User: The target is carboxyvinyl-carboxyphosphonate phosphorylmutase from the Terrabacteria group: MNATLSEQAVLLRDLHHGARPLVLPNAWDVASARLVEKAGFPVIATSSGAIASSLGYEDTNSMPVEEAFGAVARIAQNVSIPVTADMEGGYHLSPVEFVTRLLDAGAVGCNIEDTDHDAGSGLLPVEQHADWLRAVKDAAAERGIDIVINARLDAMRQTGDEAALFDEALRRAGRYLEAGADCVFPIKMAAEAQIADFVARVNGPVNILGAAAPPLPRLAQLGVARVSFAGTLMSKTYASMTAALADIARASSASV

My starting design is a 64-residue minibinder: SEEERRRQALEKLVSLLKEMMANGDPDAEEKYKEVMEQYKGASADEINAIFDEAWEKFVENNGY

Here is the predicted structure of the unmutated complex.
């Protein structure tokens, strides 16, 4: 009874243009994804960092590609709503191979960041990354599925003058949207005035990390199209488990 | 203006520290108190430096 991947992609894309922000609590396993679906959210967004952590890997390309897509596949097989997957910088896959694996996993959208993981913390050349994004959209169109690309902008994480880094984020946003990205995600952008300025100047949907940002009603007023939460739900979940374990340890010591 | 820059810098730092406390970061409550008590005279650049450091810890702890 599930919608086709093409129908799911259309729904996901349309949700970026609604009257209210698309709110995407991030999942990392089947259990968390089912909780997100049961809570009434329309889309599952995965967190690559939370998945990697739950599997015992670092979120710096240490997780094998097969396990990254396999975790997404497990989630997509166990929900009935669209899945968008955080796929880092694309795992050095060709555009055709990336699209093949993404769609075979059952995801109809992705986050792709422009950090150069081979260089540690620098950015990929803007035209190189834009060309890769364009080729991904073209490969998906050849499969008859218009996947939703959320292009993460890592410029604000770089070292430098904050105003210059903001301007670089704007420049890259324009180029990735021209290349076919459906949404842009300026990571580390948290000040209300910066968000307002960025949204006003970008010609396309903007994703903001809802953790450490203005409240959801304010983000909606600013014209933010999408709000995500990275690994913060996993962190909160395991903070609760850590507290419970401390209680159990205290009770065990007292019985001796 | 410097006053506006300072206000925006403090706004995002306070918001980040509150989120880190909610996520169980053991040092965030003390840092929050420090910021609220000791940084009345700090420049926007000094507050942003604290934000940058806290942000990298936040990224490390939240898996992305």
């Amino acid at each position: 009874m599930n919608a086709t991947l093409s129908e799911q992609a259309v729904l996901l894309r349309d949700l970026h243009h609604g009257a209210r922000p698309l709110v995407l609590p991030n999942a990392w396993d089947v259990a968390s994804a089912r909780l997100v679906e049961k809570a009434g959210f329309p889309v599952i967004a995965t967190s690559s960092g939370a998945i990697a952590s739950s599997l015992g890997y670092e979120d710096t390309n240490s997780m094998p590609v097969e396990e990254a897509f396999g975790a997404v596949a497990r989630i997509a097989q166990n929900v009935s709503i669209p899945v968008t997957a955080d796929m880092e910088g694309g795992y050095h896959l060709s555009p055709v191979e990336f699209v093949t694996r993404l769609l075979d996993a059952g995801a109809v959208g992705c986050n792709i960041e422009d950090t150069d993981h081979d260089a540690g913390s620098g950015l990929l050349p803007v035209e190189q990354h834009a060309d890769w994004l364009r080729a991904v959209k073209d490969a998906a169109a050849e499969r008859g599925i218009d996947i939703v690309i959320n292009a993460r902008l890592d410029a604000m994480r770089q070292t430098g003058d904050e105003a210059a880094l903001f301007d670089e984020a704007l420049r890259r946003a324009g180029r990735y949207l021209e290349a076919g990205a459906d949404c842009v995600f300026p990571i580390k952008m948290a000040a209300e005035a910066q968000i307002a300025d960025f949204v006003a100047r970008v010609n396309g949907p903007v994703n903001i990390l809802g953790a450490a940002a203005p409240p959801l009603p304010r983000l909606a007023q600013l014209g933010v199209a999408r709000v995500s939460f990275a690994g913060t739900l996993m962190s909160k979940t395991y903070a609760s488990m850590t507290a419970a374990l401390a209680d159990i340890a205290r009770a065990s010591s007292a019985s001796v | 203006s410097e006053e506006e820059r300072r206000r925006q810098a403090l706004e995002k730092l306070v918001s980040l520290l509150k989120e880190m406390m909610a996520n169980g970061d053991p040092d965030a409550e003390e840092k929050y108190k420090e910021v609220m008590e000791q940084y009345k005279g700090a420049s926007a650049d000094e507050i942003n430096a604290i934000f940058d450091e806290a942000w990298e810890k936040f990224v490390e702890n939240n898996g992305y």

Where does it sit?

Reply: All structures and binding outcomes here are computed rather than measured. Binder helix 1 lies along alanine-rich target loops, near target Glu162 and Lys236. Helix 3 covers target Ile187, Lys188 and Leu209, beside target Arg157, and the binder's tail reaches target Gly49 and Arg152.

User: Call the best design so far the reference. Binder Asn48, on helix 3, hydrogen-bonds to target Glu162. Does p.Asn48Gln compromise binding relative to the reference?

Reply: No, it's a predicted improvement, and the mutant becomes the reference. Gln48 only grazes Glu162, while binder Gln8 gains contact with target Ala191. These contacts don't clearly explain the gain.

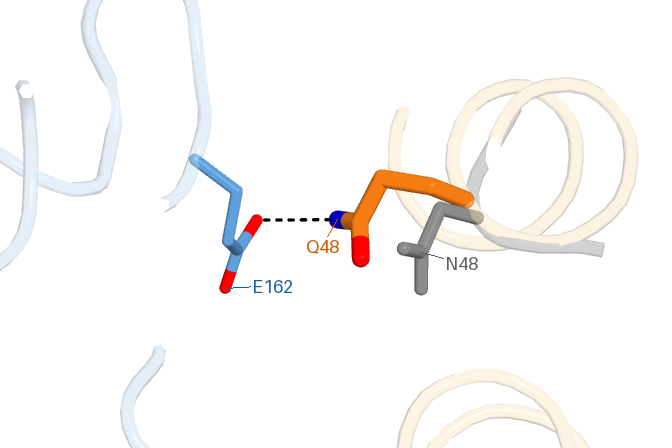
p.Asn48Gln beside target Glu162, with the old side chain gray, the new one orange and the target blue. Here and below, any dashes link polar atoms that lie close in one sampled model; only those that persist from model to model count as bonds in the text.

User: Binder Phe51, on helix 3, rests against target Lys188. Tell me whether p.Phe51Asp affects binding.

Reply: It seems to: predicted binding weakens sharply, so Phe51 stays. No reliable pose emerges. A small carboxylate probably cannot replace a ring lying along the lysine's hydrocarbon stem.

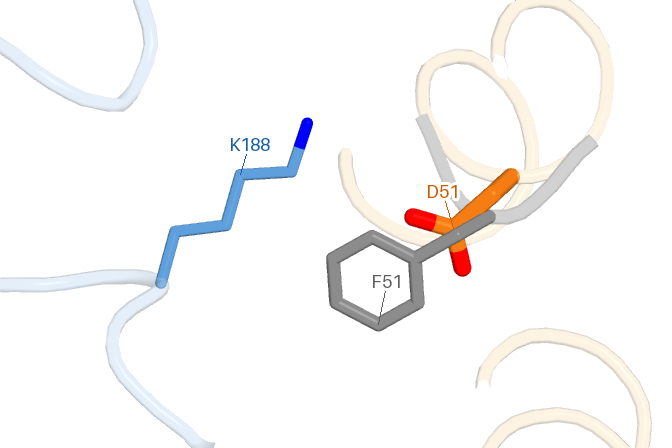
p.Phe51Asp beside target Lys188.

User: Binder Gln8, on helix 1, contacts target Ala191 and Ala193, while Asn61, on helix 3, brushes target Ser235. If we make p.Gln8Trp/p.Asn61Thr, do we lose affinity?

Reply: Yes, predicted affinity falls, and the reference stands. Both new residues keep the old contacts, so tryptophan's bulk apparently adds little, but either mutation could be responsible.

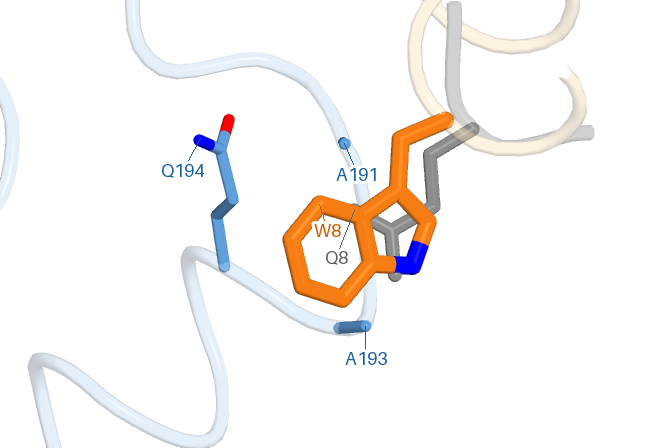
p.Gln8Trp with target Ala191, Ala193 and Gln194.

User: Binder Glu19, on helix 1, touches target Ala211 and Ala212 and forms a salt bridge with Lys236. Give a verdict on p.Glu19Tyr: tighter, looser, or same binding?

Reply: Same, as modelled, so Glu19 remains. Tyr19 lies against target Ala211 and Thr232, hydrogen-bonding to the latter, which may offset the lost bridge.

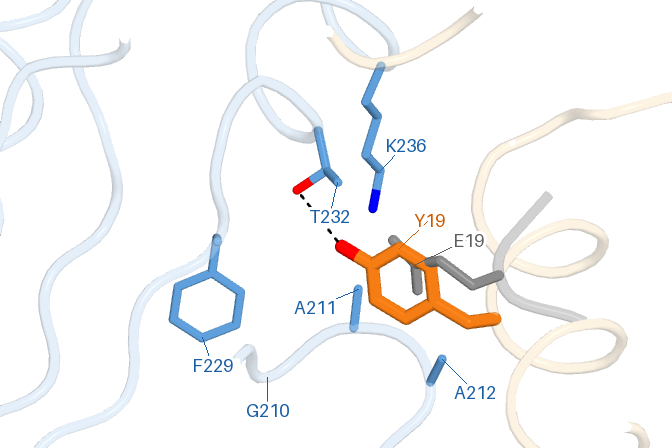
p.Glu19Tyr with target Ala211, Ala212, Thr232 and Lys236.

User: Binder Ala22, on helix 1, skims target Lys236, and Glu56, on helix 3, pairs with target Arg157. Rate p.Ala22Leu/p.Glu56Gln as positive, negative, or null for affinity.

Reply: Negative, most likely, by prediction, and neither is kept. Leu22 still hardly reaches Lys236, and Gln56 has no lasting contact. Losing the charge pair is a plausible cause, though it isn't tested alone.

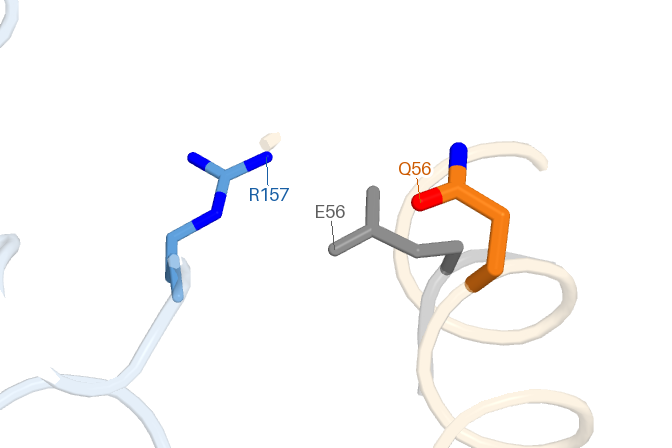
p.Glu56Gln beside target Arg157.

User: On helix 1, binder Glu11 sits near the like-charged target Glu192, while binder Lys12 bridges to target Glu162 and touches Ala190. Does p.Glu11Leu/p.Lys12Ser make the binder stick better?

Reply: No, it makes predicted binding worse, so the reference holds. Leu11 finds no stable partner, and Ser12 only skims target Ala190, Ala191 and Ala212. Reduced packing or the missing bridge may contribute, but the mutations' effects can't be separated.

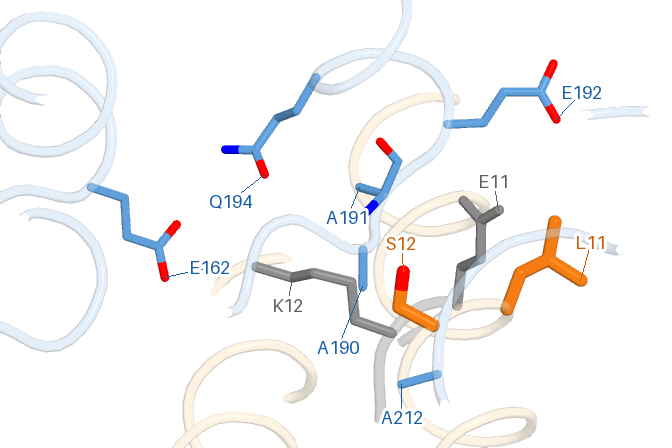
p.Glu11Leu/p.Lys12Ser with target Glu162, Ala190, Ala191 and Glu192.

User: Binder Val59, on helix 3, leans on target Arg157. Does p.Val59Glu compromise binding?

Reply: No, it's a computed improvement, and it joins the reference. Glu59 takes over the Arg157 salt bridge from binder Glu56, suggesting that position 59 presents a carboxylate to this arginine more favorably.

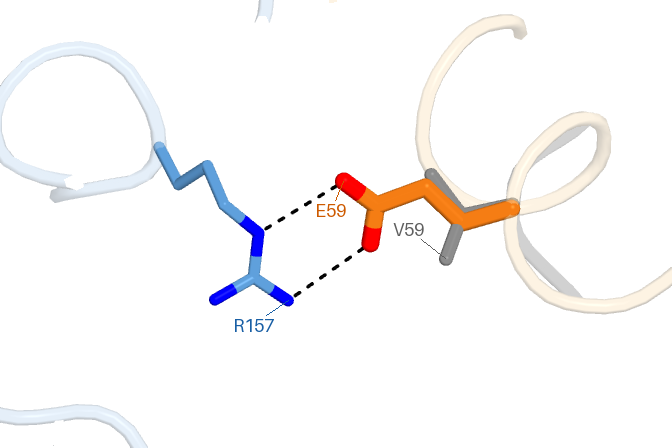
p.Val59Glu beside target Arg157.

User: Binder Phe51 still rests on target Lys188, and binder Asn61's backbone now hydrogen-bonds to target Ser235. Tell me whether p.Phe51Asp/p.Asn61Leu affects binding.

Reply: It seems to: modelled binding weakens greatly, and the mutant is dropped. Leu61 preserves the backbone bond, but Asp51 scarcely meets Lys188. Since p.Phe51Asp alone is similarly damaging, it is the likely cause.

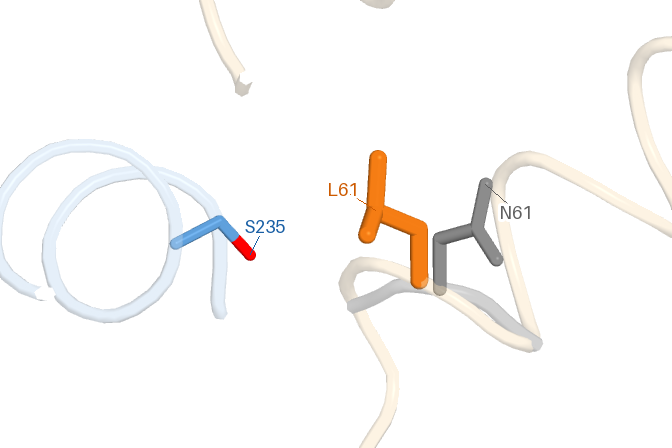
p.Asn61Leu beside target Ser235.

User: Binder Lys12 pairs with target Glu162 and contacts Ala190 and Ala191. If we make p.Lys12Glu, do we lose affinity?

Reply: Yes, affinity is expected to fall, so the reference is unchanged. Glu12 keeps both alanine contacts but loses the bridge, and its negative charge may be repelled by Glu162.

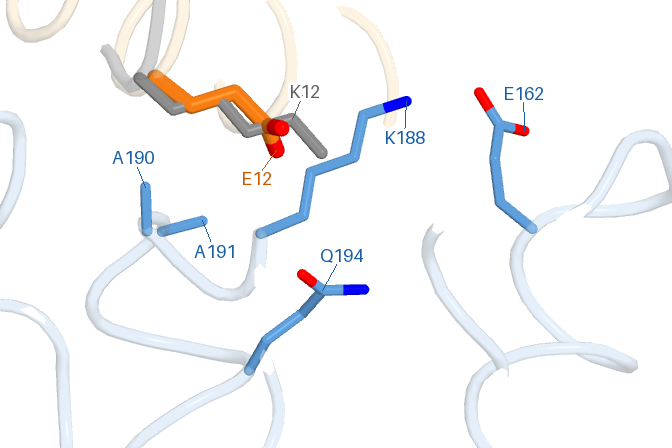
p.Lys12Glu with target Glu162, Ala190 and Ala191.

User: Binder Asn23, on helix 1, touches target Ser235 and Lys236. In the tail, Gly63 shares a backbone hydrogen bond with target Gly49. Is p.Asn23Asp/p.Gly63Tyr tighter, looser, or the same?

Reply: The same, by prediction, and neither carries forward. Asp23 retains only Ser235. Tyr63 keeps the backbone bond and lies against target Gly49, Ala50, Ser53 and Met234. The effects may cancel, or both may be small.

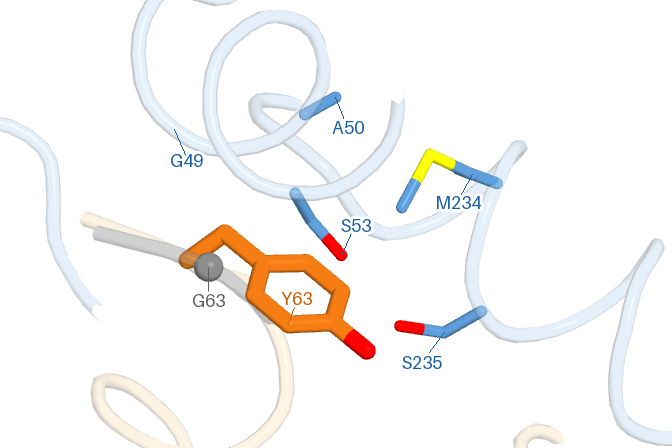
p.Gly63Tyr with target Gly49, Ala50, Ser53 and Met234.

User: Binder Glu11 remains near target Glu192, and binder Glu19 touches target Ala211 and bridges to Lys236. Rate p.Glu11Gln/p.Glu19Ser for affinity.

Reply: Null, most likely, as computed, so the reference stays. Gln11 hydrogen-bonds to the target backbone at Ala190 and Glu192, and Ser19 does so at Ala211. These bonds and reduced repulsion may compensate for the bridge.

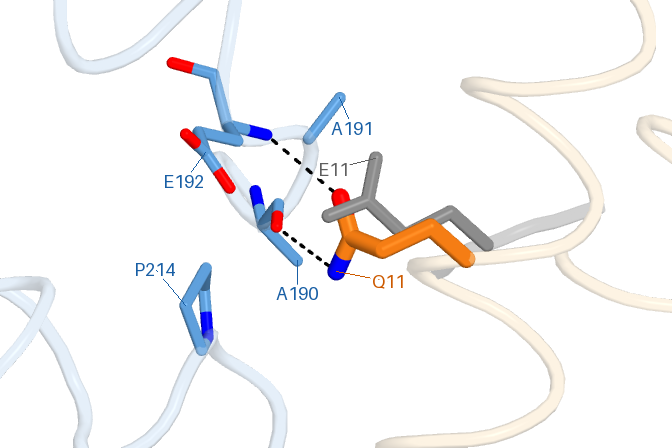
p.Glu11Gln with target Ala190, Ala191, Glu192 and Pro214.

User: Binder Lys12 contacts target Glu162, Ala190 and Ala191. One turn along, Ser15 touches target Ala212 and hydrogen-bonds to the backbone there and at Ala213. Does p.Lys12Pro/p.Ser15Thr make the binder stick better?

Reply: Yes, it improves predicted binding, and both enter the reference. Pro12 and Thr15 keep the alanine packing but lose the salt bridge and those hydrogen bonds, while binder Gln8 gains a bond to target Ala193's backbone. Compact, less polar side chains may suit these loops. Still, proline usually strains a helix, the contacts explain little, and neither mutation can be credited alone.

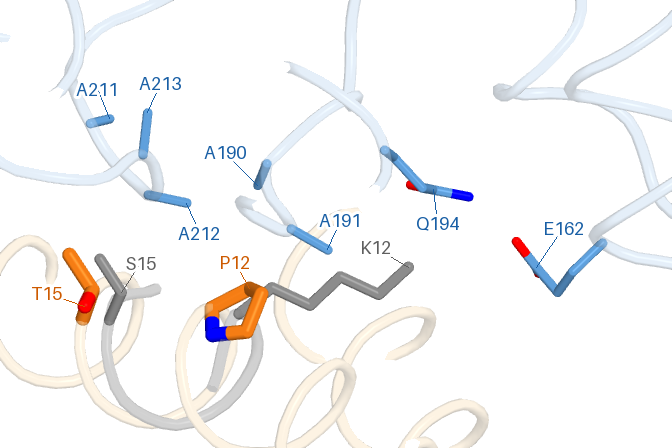
p.Lys12Pro/p.Ser15Thr with target Glu162, Ala190, Ala191, Ala212 and Ala213.

User: Binder Trp55, on helix 3, covers target Ile187, Lys188 and Leu209. The binder's terminal Tyr64 touches target Ile187, Leu209 and Ala230, and its backbone bonds to target Asp59. Does p.Trp55Phe/p.Tyr64Gln compromise binding?

Reply: No, it's a modelled improvement and becomes the reference. Phe55 keeps all three contacts with a smaller ring. Gln64 lies against target Arg152 and hydrogen-bonds to it, while its backbone bonds to target Ser47, Ser48 and Gly49. This polar network may anchor the tail, although Phe55 could also contribute.

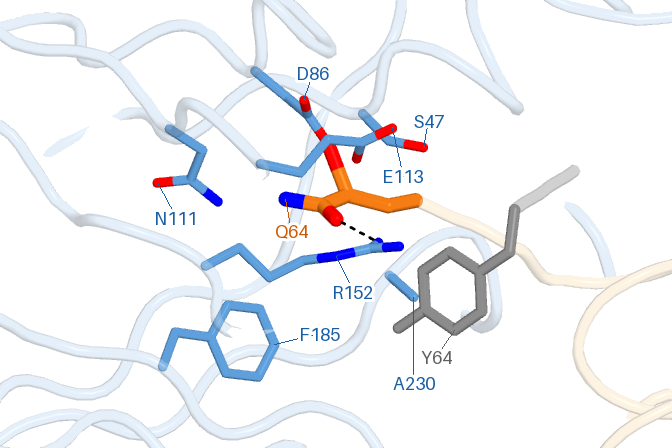
p.Tyr64Gln with target Ser47, Asp86, Glu113 and Arg152, the old binder superimposed on the new pose.

User: On helix 3, binder Gln48 now rests against target Glu162, and binder Phe58 against target Leu209, Ala211 and Thr232. Tell me whether p.Gln48Thr/p.Phe58Leu affects binding.

Reply: It seems to: predicted binding weakens severely, and neither is retained. The mutant has no dependable placement on the target. Leucine may underfill the ring's space, or β-branched threonine may unsettle the helix.

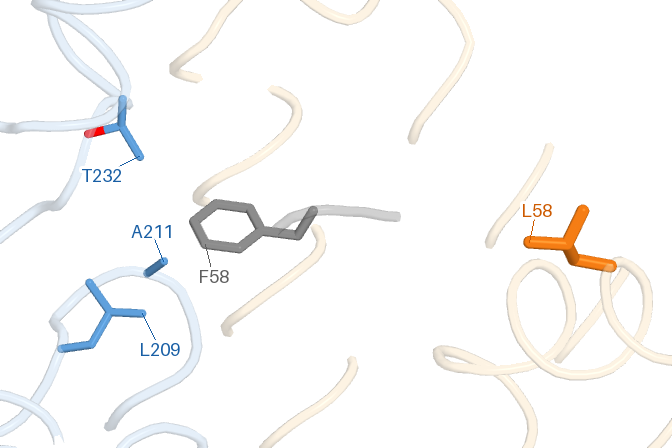
p.Phe58Leu with target Leu209, Ala211 and Thr232, the mutant superimposed on the reference pose.

User: Binder Glu19 touches target Ala211 and Thr232 and pairs with Lys236, while binder Phe55 covers target Ile187, Lys188 and Leu209. If we make p.Glu19Asp/p.Phe55Val, do we lose affinity?

Reply: Yes, computed affinity falls steeply, and the reference stands. The pose is too uncertain to read contacts from. Position 19 accepts tyrosine and, in a double mutant, serine, so I suspect the lost ring at 55, though that change isn't isolated.

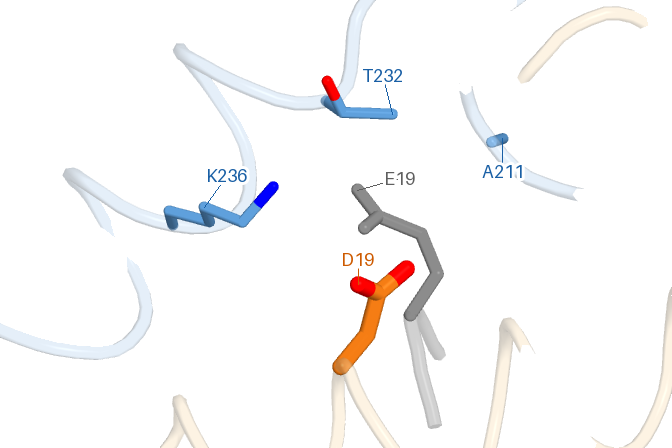
p.Glu19Asp with target Ala211, Thr232 and Lys236, the mutant superimposed on the reference pose.

User: Which design comes out best?

Reply: The one carrying p.Lys12Pro/p.Ser15Thr/p.Asn48Gln/p.Trp55Phe/p.Val59Glu/p.Tyr64Gln. It has a confidently modelled interface and is predicted to bind far better than the starting design.

Its sequence is: SEEERRRQALEPLVTLLKEMMANGDPDAEEKYKEVMEQYKGASADEIQAIFDEAFEKFEENNGQ

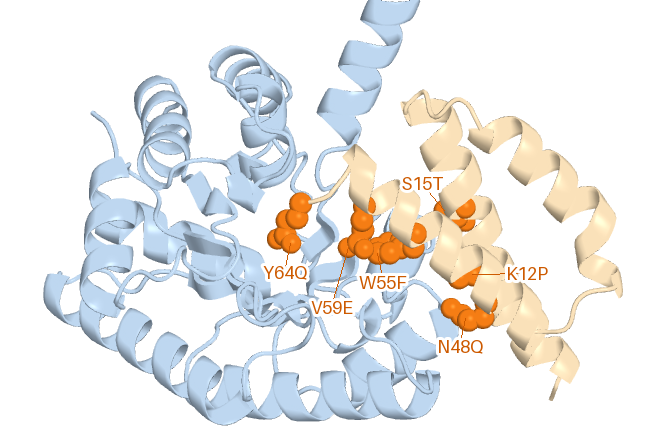
The final complex, with the target pale blue, the binder pale orange and the changed side chains as orange spheres.

User: What does this target want from a binder?

Reply: The predictions favor aromatic rings at binder positions 51, 55 and 58, covering the surface around target Ile187, Lys188 and Leu209. Beside them, binder Asp52 and Glu59 pair with target Lys188 and Arg157, and glutamine is preferred over asparagine at binder position 48.

Paired mutations also favor compact binder Pro12 and Thr15 against the alanine loops and, alongside Phe55, a polar Gln64 reaching target Arg152. Binder position 19 appears more tolerant.

The predictions argue against acids at binder positions 12 and 51 and, less certainly, against replacing the rings at 55 or 58 with smaller aliphatic side chains or leaving target Arg157 without an acidic partner.